# Nanobody mutations against a DUF2835 family protein

The target is a DUF2835 family protein from Pseudomonadota.

Target sequence: MQRHRFSIDISADTFLRYYRGVASAVIVRGEDGRTIQLPAKHFRPFVTAAGVSGRFELLLDANGKLIELRRL

Starting nanobody (VHH), numbered sequentially along the chain: EVQLVESGGGLVQPGGSLTLSCAASGFTIIDDALAWYRQAPGKKRELVAGVTVNGGTEYMDSVKGRFTISRDNAKNSVYLQMNSLRAEDTAVYYCAALDLVGSLRLYWGQGTLVTVSS

Predicted starting complex, target first:
Amino acid sequence: MQRHRFSIDISADTFLRYYRGVASAVIVRGEDGRTIQLPAKHFRPFVTAAGVSGRFELLLDANGKLIELRRL
Amino acid sequence: EVQLVESGGGLVQPGGSLTLSCAASGFTIIDDALAWYRQAPGKKRELVAGVTVNGGTEYMDSVKGRFTISRDNAKNSVYLQMNSLRAEDTAVYYCAALDLVGSLRLYWGQGTLVTVSS
Repeated sequence: MQRHRFSIDISADTFLRYYRGVASAVIVRGEDGRTIQLPAKHFRPFVTAAGVSGRFELLLDANGKLIELRRL
Repeated sequence: EVQLVESGGGLVQPGGSLTLSCAASGFTIIDDALAWYRQAPGKKRELVAGVTVNGGTEYMDSVKGRFTISRDNAKNSVYLQMNSLRAEDTAVYYCAALDLVGSLRLYWGQGTLVTVSS
């Protein structure tokens, strides 16, 4: 199990660009300095019409598969 | 035709309360993220409150404990309960909907004026 923590603060327009987009992924920087790329769809439960902001925890299994994304 | 229509604005005394309503037509809000914004004369539009598709809420600091955002998917509406109103709350209030399933667009209402004055 891998655990990563990061913060984001993106507008609704920026989120839509990722959500629609060619890459379809949000790129965030972990608190340990690592870059993490996540499919934008995983942020959908946390989105308001203002976008998405907050501190998050990402849990991955041993193979790097998403277990959970939660807001802290 | 997709529309968001705000209502419930008006003139109110400091310390008073208002409930703003926003009705959606031409689409259903069940899969949308929603928010209320406001804009005072000469100022930038600012986020007041937001609600996620699952009912999670967020508020700007100056309205926490005084304002409550809620959604009623059955009535296709979003609300803003405003209590303990202050002169600084005077603004045009806008409803916004972010459609992440269908159109992938951010929609805005036309606004409703709230004036807090003695």

All structures and binding effects here are computed rather than measured, and they may be mistaken.

## Trial 1: I30S and E58I

Together, I30S in CDR1 and E58I in CDR2 are predicted to be neutral, so the starting design remains the incumbent. The start has no reliable placement on the target, leaving no old contacts to compare. In the variant, binder I58 rests against target T48, while binder S30 finds no lasting partner.

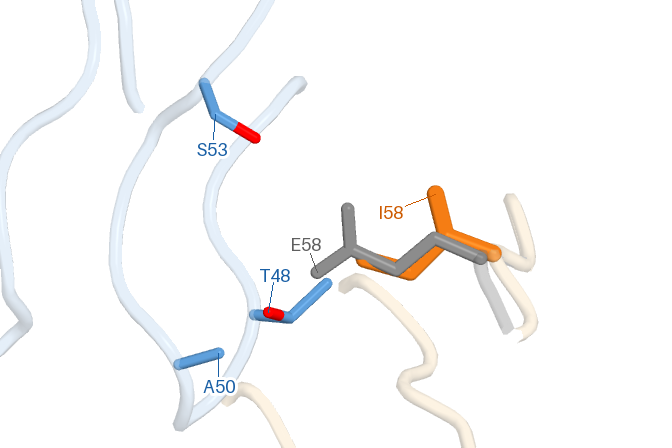
Binder mutation E58I is shown with target T48, A50 and S53, with the old side chain gray, the new one orange and the target residues blue. Each close-up shows one of several predicted models, with close polar atoms joined by dashes; the text counts only contacts that most of the models share.

## Trial 2: G50F and D99T

With G50F in CDR2 and D99T in CDR3, the nanobody is predicted to bind worse, and neither mutation is kept. One adds an aromatic ring where there was no side chain, and the other removes a negative charge. Neither design is placed with confidence, so contacts cannot explain the decline.

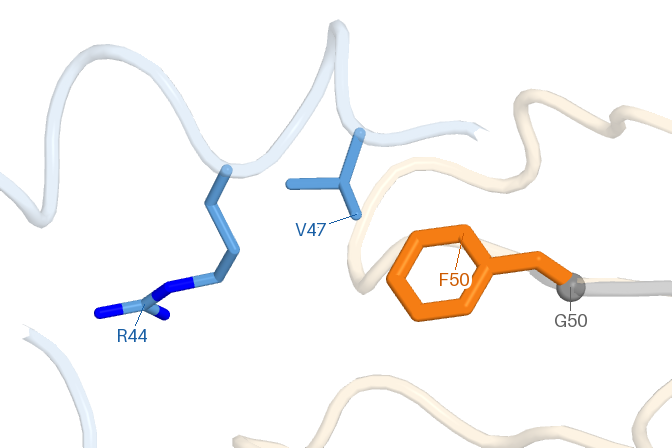
G50F is shown with target R44 and V47, with the old binder laid onto the new pose.

## Trial 3: L34V, G50Q, D99L and L100R

Predicted affinity decreases with L34V, G50Q, D99L and L100R, and the start stays in place. The set touches all three CDRs, again enlarging binder position 50 and making CDR3 more positive. How the nanobody sits is still uncertain, and no single mutation can be blamed.

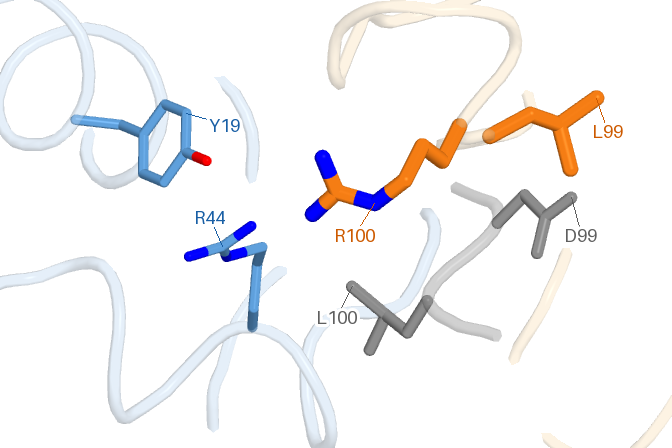
L100R and D99L appear with target Y19 and R44, with the old binder superimposed on the new pose.

## Trial 4: V53I and V101D

The variant carrying V53I in CDR2 and V101D in CDR3 is predicted to bind better and becomes the incumbent. A defined pose emerges in which both new residues meet R44, on a target helix. Binder I53 packs against the arginine, and binder D101 forms a salt bridge with it. Arginine offers both an aliphatic stem and a charged tip, which plausibly suits this pair, though their separate contributions are unknown.

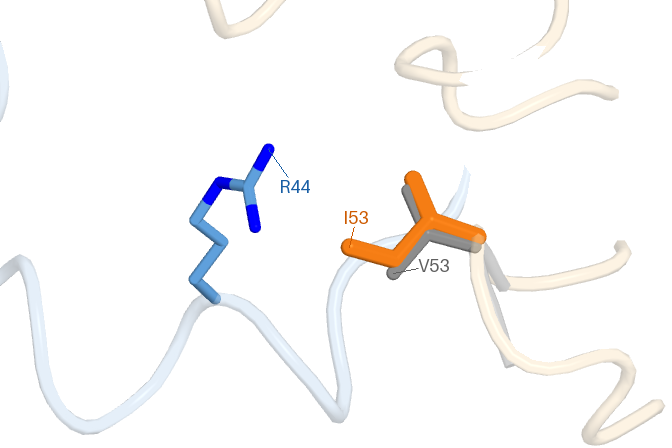
V53I is shown with target R44.

## Trial 5: A33G and L104R

A33G and L104R bring a large increase in predicted affinity, and both are carried forward. In CDR1, binder A33 lies against target loop residues V47 and T48, whereas G33 only grazes V47 through A49. Its neighbor, binder L34, gains a backbone-to-backbone hydrogen bond with target A49. Removing the methyl group may let the two main chains approach more closely.

In CDR3, R104 keeps the leucine's backbone hydrogen bond and packing with target R20, but not its packing on target Y19. Binder D101 now hydrogen bonds to that tyrosine in place of the binder L100 backbone, and binder L106 reaches target A49. With the interface shifting in several places, the gain belongs to the pair.

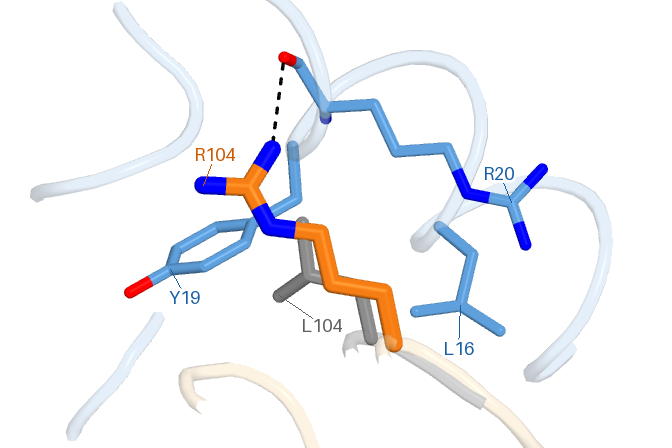
L104R is shown with target L16, Y19 and R20.

## Trial 6: D31Q, G33H, L100Y and R105I

The combination of D31Q, G33H, L100Y and R105I is predicted to be strongly deleterious and is dropped. In the incumbent, binder D31 forms a salt bridge with target R44, binder L100 nestles against target F15, Y19 and V47, and binder R105 brushes target L16. The variant has no dependable pose. Losing the charge, crowding the target loop with histidine and putting a larger ring on the hydrophobic patch are all possible causes.

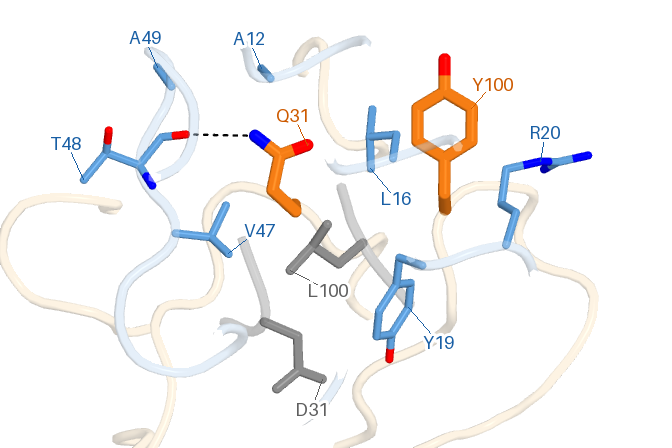
L100Y and D31Q are shown with target A12, L16, Y19, R20, V47, T48 and A49.

## Trial 7: G50L and R105V

With G50L and R105V, the design is predicted to bind far worse, so the incumbent stands. Binder G50 and R105 make only glancing contact with target T48 and L16, respectively, yet the variant can no longer be placed reliably. There may be too little room for leucine beside the target loop. That would fit the earlier setbacks with phenylalanine and glutamine at binder position 50, although none of these mutations is tested alone.

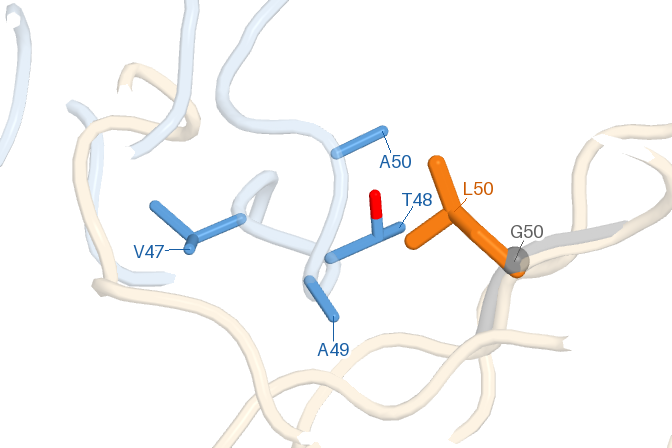
G50L appears with target V47, T48, A49 and A50, with the variant laid onto the earlier design's pose.

## Trial 8: D101V and G102K

D101V and G102K, adjacent in CDR3, leave predicted affinity about the same and are not adopted. Binder D101 has a salt bridge to target R44 and a hydrogen bond to target Y19, while valine merely skims the arginine. Binder K102, like the glycine before it, makes no persistent contact, and binder I53 loses its packing on target R44. The aspartate's interactions thus appear dispensable, perhaps because polar contacts gain little over the contacts with water that they replace.

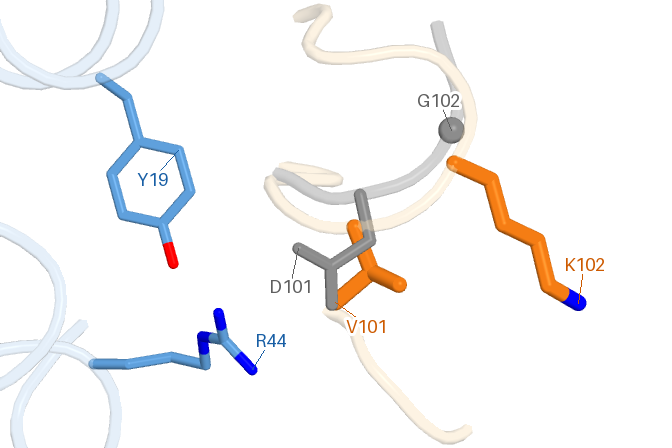
D101V and G102K are shown with target Y19 and R44.

## Trial 9: I53L and L100R

I53L with L100R is far inferior by the score, and the incumbent is retained. Beforehand, binder I53 leans on target R44 and binder L100 covers target F15, Y19 and V47. Afterwards, no clear binding mode remains. Arginine is the likelier culprit, since burying a charge against this largely nonpolar patch should be costly, but the altered branching at binder position 53 could also matter.

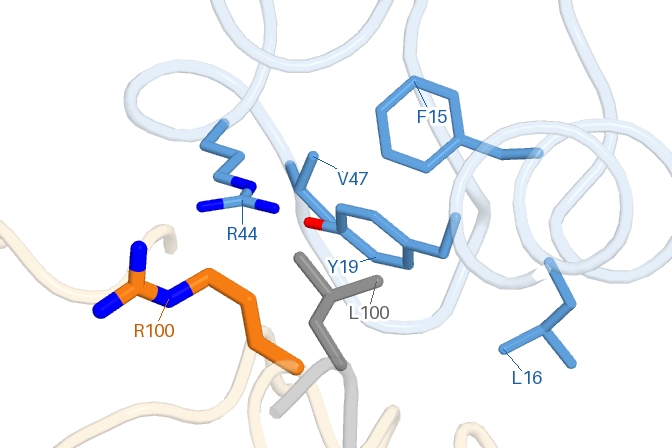
L100R is shown with target F15, L16, Y19, R44 and V47.

## Trial 10: D32A and I53E

D32A and I53E are predicted to be beneficial, giving a new incumbent. Binder E53 preserves the isoleucine's packing on target R44 and adds a salt bridge to it. Binder position 32, in CDR1, has no stable contact before or after. Elsewhere, binder L100 gains packing on target R44 and binder R104 on target Y19, while binder D101 loses its hydrogen bond to that tyrosine. The charge pair may help, but so may the added CDR3 packing or the removal of an aspartate that had no target partner.

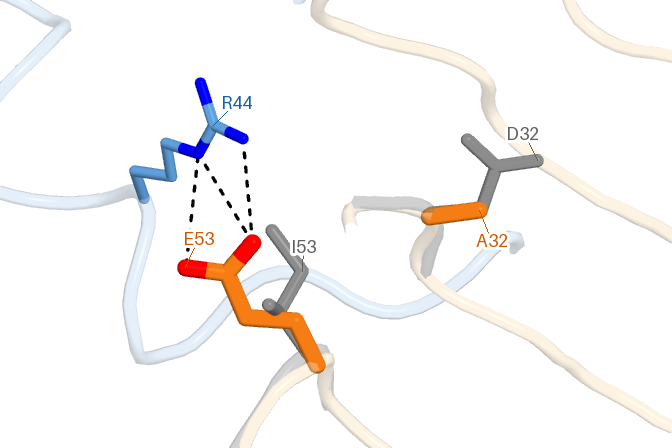
I53E and D32A are shown with target R44.

## Trial 11: L100Y and R104V

Predicted affinity decreases when L100Y and R104V enter CDR3, and both are discarded. Binder Y100 still meets target F15, R44 and V47, and binder V104 retains the packing and backbone hydrogen bond with target R20. Both positions, however, lose their packing on target Y19, and binder L106 comes away from target A49. Poorer coverage of the target tyrosine is a reasonable explanation, with either mutation potentially responsible.

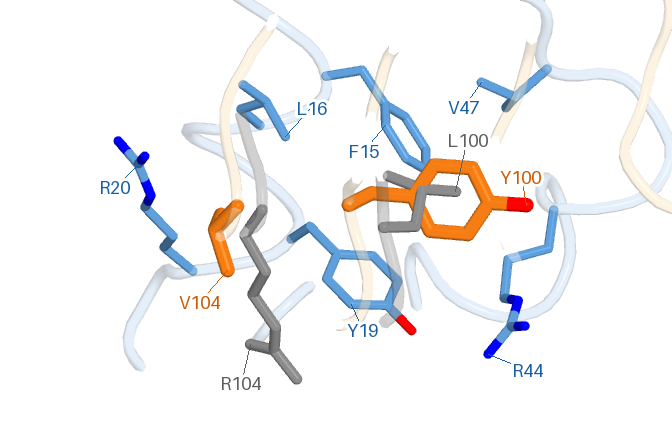
L100Y and R104V are shown with target F15, L16, Y19, R20, R44 and V47.

## Trial 12: E53I, G55D, D101G and R104P

The design with E53I, G55D, D101G and R104P is superior by the score and takes over as incumbent. Binder positions 53 and 101 both give up salt bridges to target R44, which G101 now scarcely reaches. The restored binder I53 packs against target R44 and P45 and forms a main-chain hydrogen bond with target V47. Binder P104 keeps the packing on target Y19 and the backbone bond to target R20, though it no longer packs against that arginine. Binder position 55 remains without a steady contact.

Other contacts shift too. Binder G33 gains a backbone-to-backbone bond with target A49, binder T52 trades packing on target P45 for a hydrogen bond to its backbone, and binder D31 adds packing on target R44. Binder Y37 and L106 lose their packing on target A50 and A49, respectively. The new hydrogen bonds along the target loop may outweigh these losses, but no one mutation can take the credit.

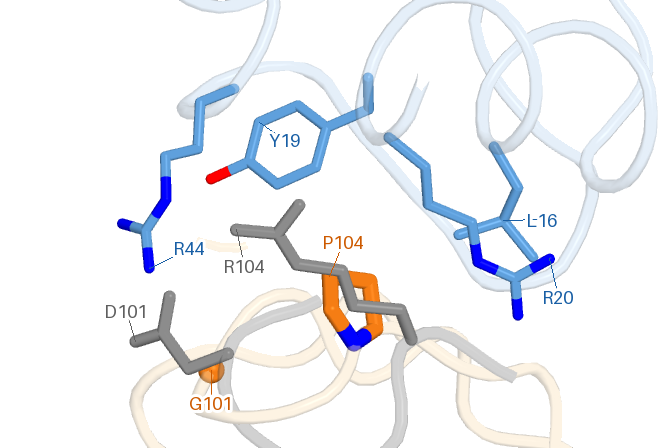
R104P and D101G are shown with target L16, Y19, R20 and R44.

## Trial 13: N54D and P104L

N54D and P104L are predicted to be neutral, leaving the incumbent unchanged. Binder D54 reproduces the asparagine's packing and main-chain bond with target P45. Binder L104, like proline, lies against target Y19 and bonds through its backbone to target R20. Such bonds need no particular side chain, which may explain the tolerance. Binder L106 regains target A49, while binder E58 loses a hydrogen bond to target T48, and binder L98 and L100 lose packing on target A49 and R44, respectively.

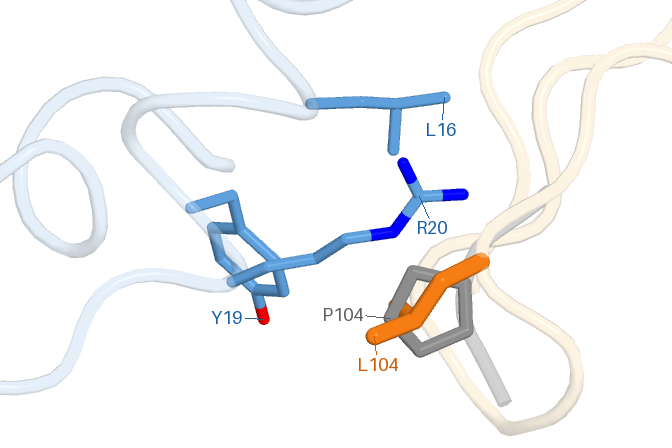
P104L is shown with target L16, Y19 and R20.

## Trial 14: G33S, L98F, P104I and L106K

Predicted affinity decreases sharply with G33S, L98F, P104I and L106K, and the set is rejected. Binder S33 bonds to the backbone of target V47, replacing the glycine's bond with target A49. In CDR3, L98 spans target A12, L16, V47 and A49, but F98 retains only the alanines. Binder K106 exchanges packing on target A12 for a salt bridge with target D13, and binder I104 keeps the proline's contacts while adding packing on target R20.

Binder D31 and A35 also lose packing on target R44 and A49, respectively, and binder T52 loses its bond to target P45. A disturbed fit along the target loop seems to cost more than the new contacts return.

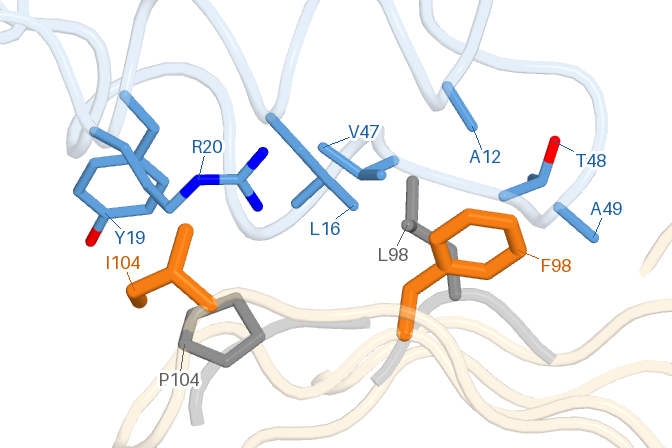
L98F and P104I are shown with target A12, L16, Y19, R20, V47, T48 and A49.

## Trial 15: N54D, G56E, G102R and S103R

With N54D, G56E, G102R and S103R, the nanobody is predicted to bind about as well as the incumbent, which stays. Binder positions 56, 102 and 103 have no consistent target contact in either design, so their new charges probably remain in solvent. Binder D54 still packs against target P45 but lacks the main-chain bond. Binder I53 loses its packing on that proline, and binder E58 its bond to target T48. The contacts do not explain why these losses cost so little.

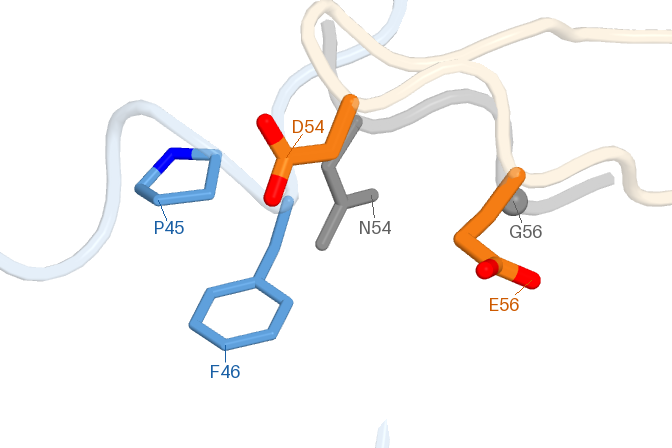
N54D and G56E are shown with target P45 and F46.

## Trial 16: D31F and I53T

D31F and I53T come out about level by the score and are not carried forward. Binder F31 has none of the aspartate's packing or charge pairing with target R44. Binder T53 only lightly meets target R44, P45 and V47, without the isoleucine's packing or backbone bond. Binder N54 also loses its packing and bond with target P45. The contacts do not account for the neutral result, though the remaining interface may be enough to hold the pose.

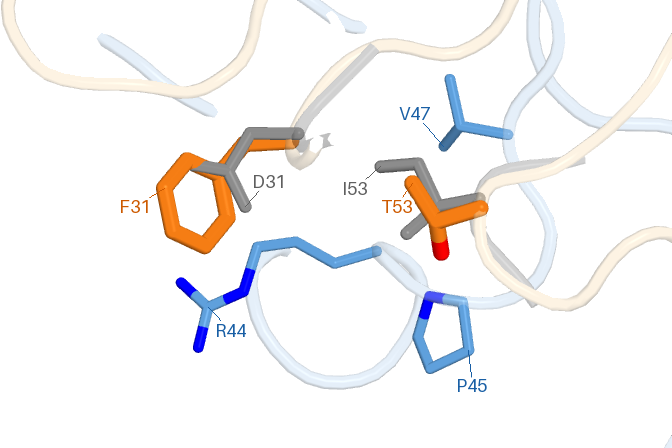
I53T and D31F are shown with target R44, P45 and V47.

## Final design: D32A, A33G, V53I, G55D, V101G and L104P

The best design overall is the incumbent from trial 12, which builds on trials 4, 5 and 10. It is predicted to bind far better than the start, and its interface is modelled with confidence.

Final sequence: EVQLVESGGGLVQPGGSLTLSCAASGFTIIDAGLAWYRQAPGKKRELVAGVTINDGTEYMDSVKGRFTISRDNAKNSVYLQMNSLRAEDTAVYYCAALDLGGSPRLYWGQGTLVTVSS

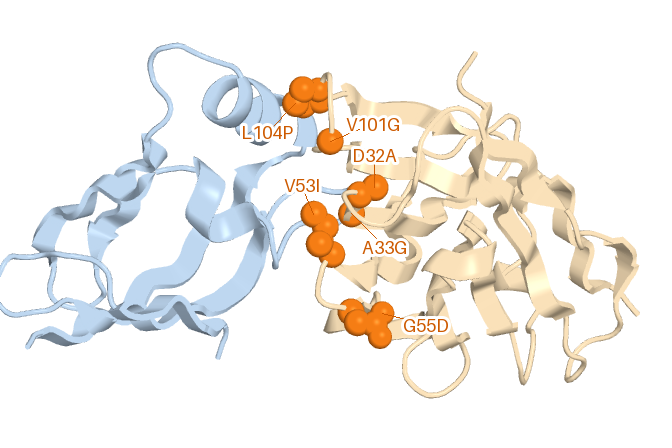
The whole final complex is shown with the target pale blue, the binder pale orange and the side chains that differ from the start as orange spheres.

## What this target wants from a binder

The predictions favor aliphatic CDR3 side chains against the target's helical face and nearby loop. Binder L98 covers target A12, L16, V47 and A49, binder L100 covers target F15, Y19, R44 and V47, and binder L106 meets target A12. Binder position 104 supplies a backbone bond to target R20 and packing on target Y19, for which proline and leucine both appear suitable.

They also favor close backbone contact along target P45 through A49. Binder G33, T52, I53 and N54 provide the hydrogen bonds, and glycine at binder positions 33 and 50 seems to leave the necessary room. Binder A35 and framework L47 add packing on target A49 and A50, respectively.

Charge pairs look secondary. Binder D31 pairs with target R44 and binder E58 with target R71, but designs that surrender salt bridges to R44 can be predicted to bind equally well or better. Binder positions 53, 54, 56 and 101 through 103 tolerate varied chemistry.

The predictions argue against larger residues at binder positions 33 and 50, phenylalanine at 98, and arginine or tyrosine at 100. Each of these cautions is an inference from mutations made in combination.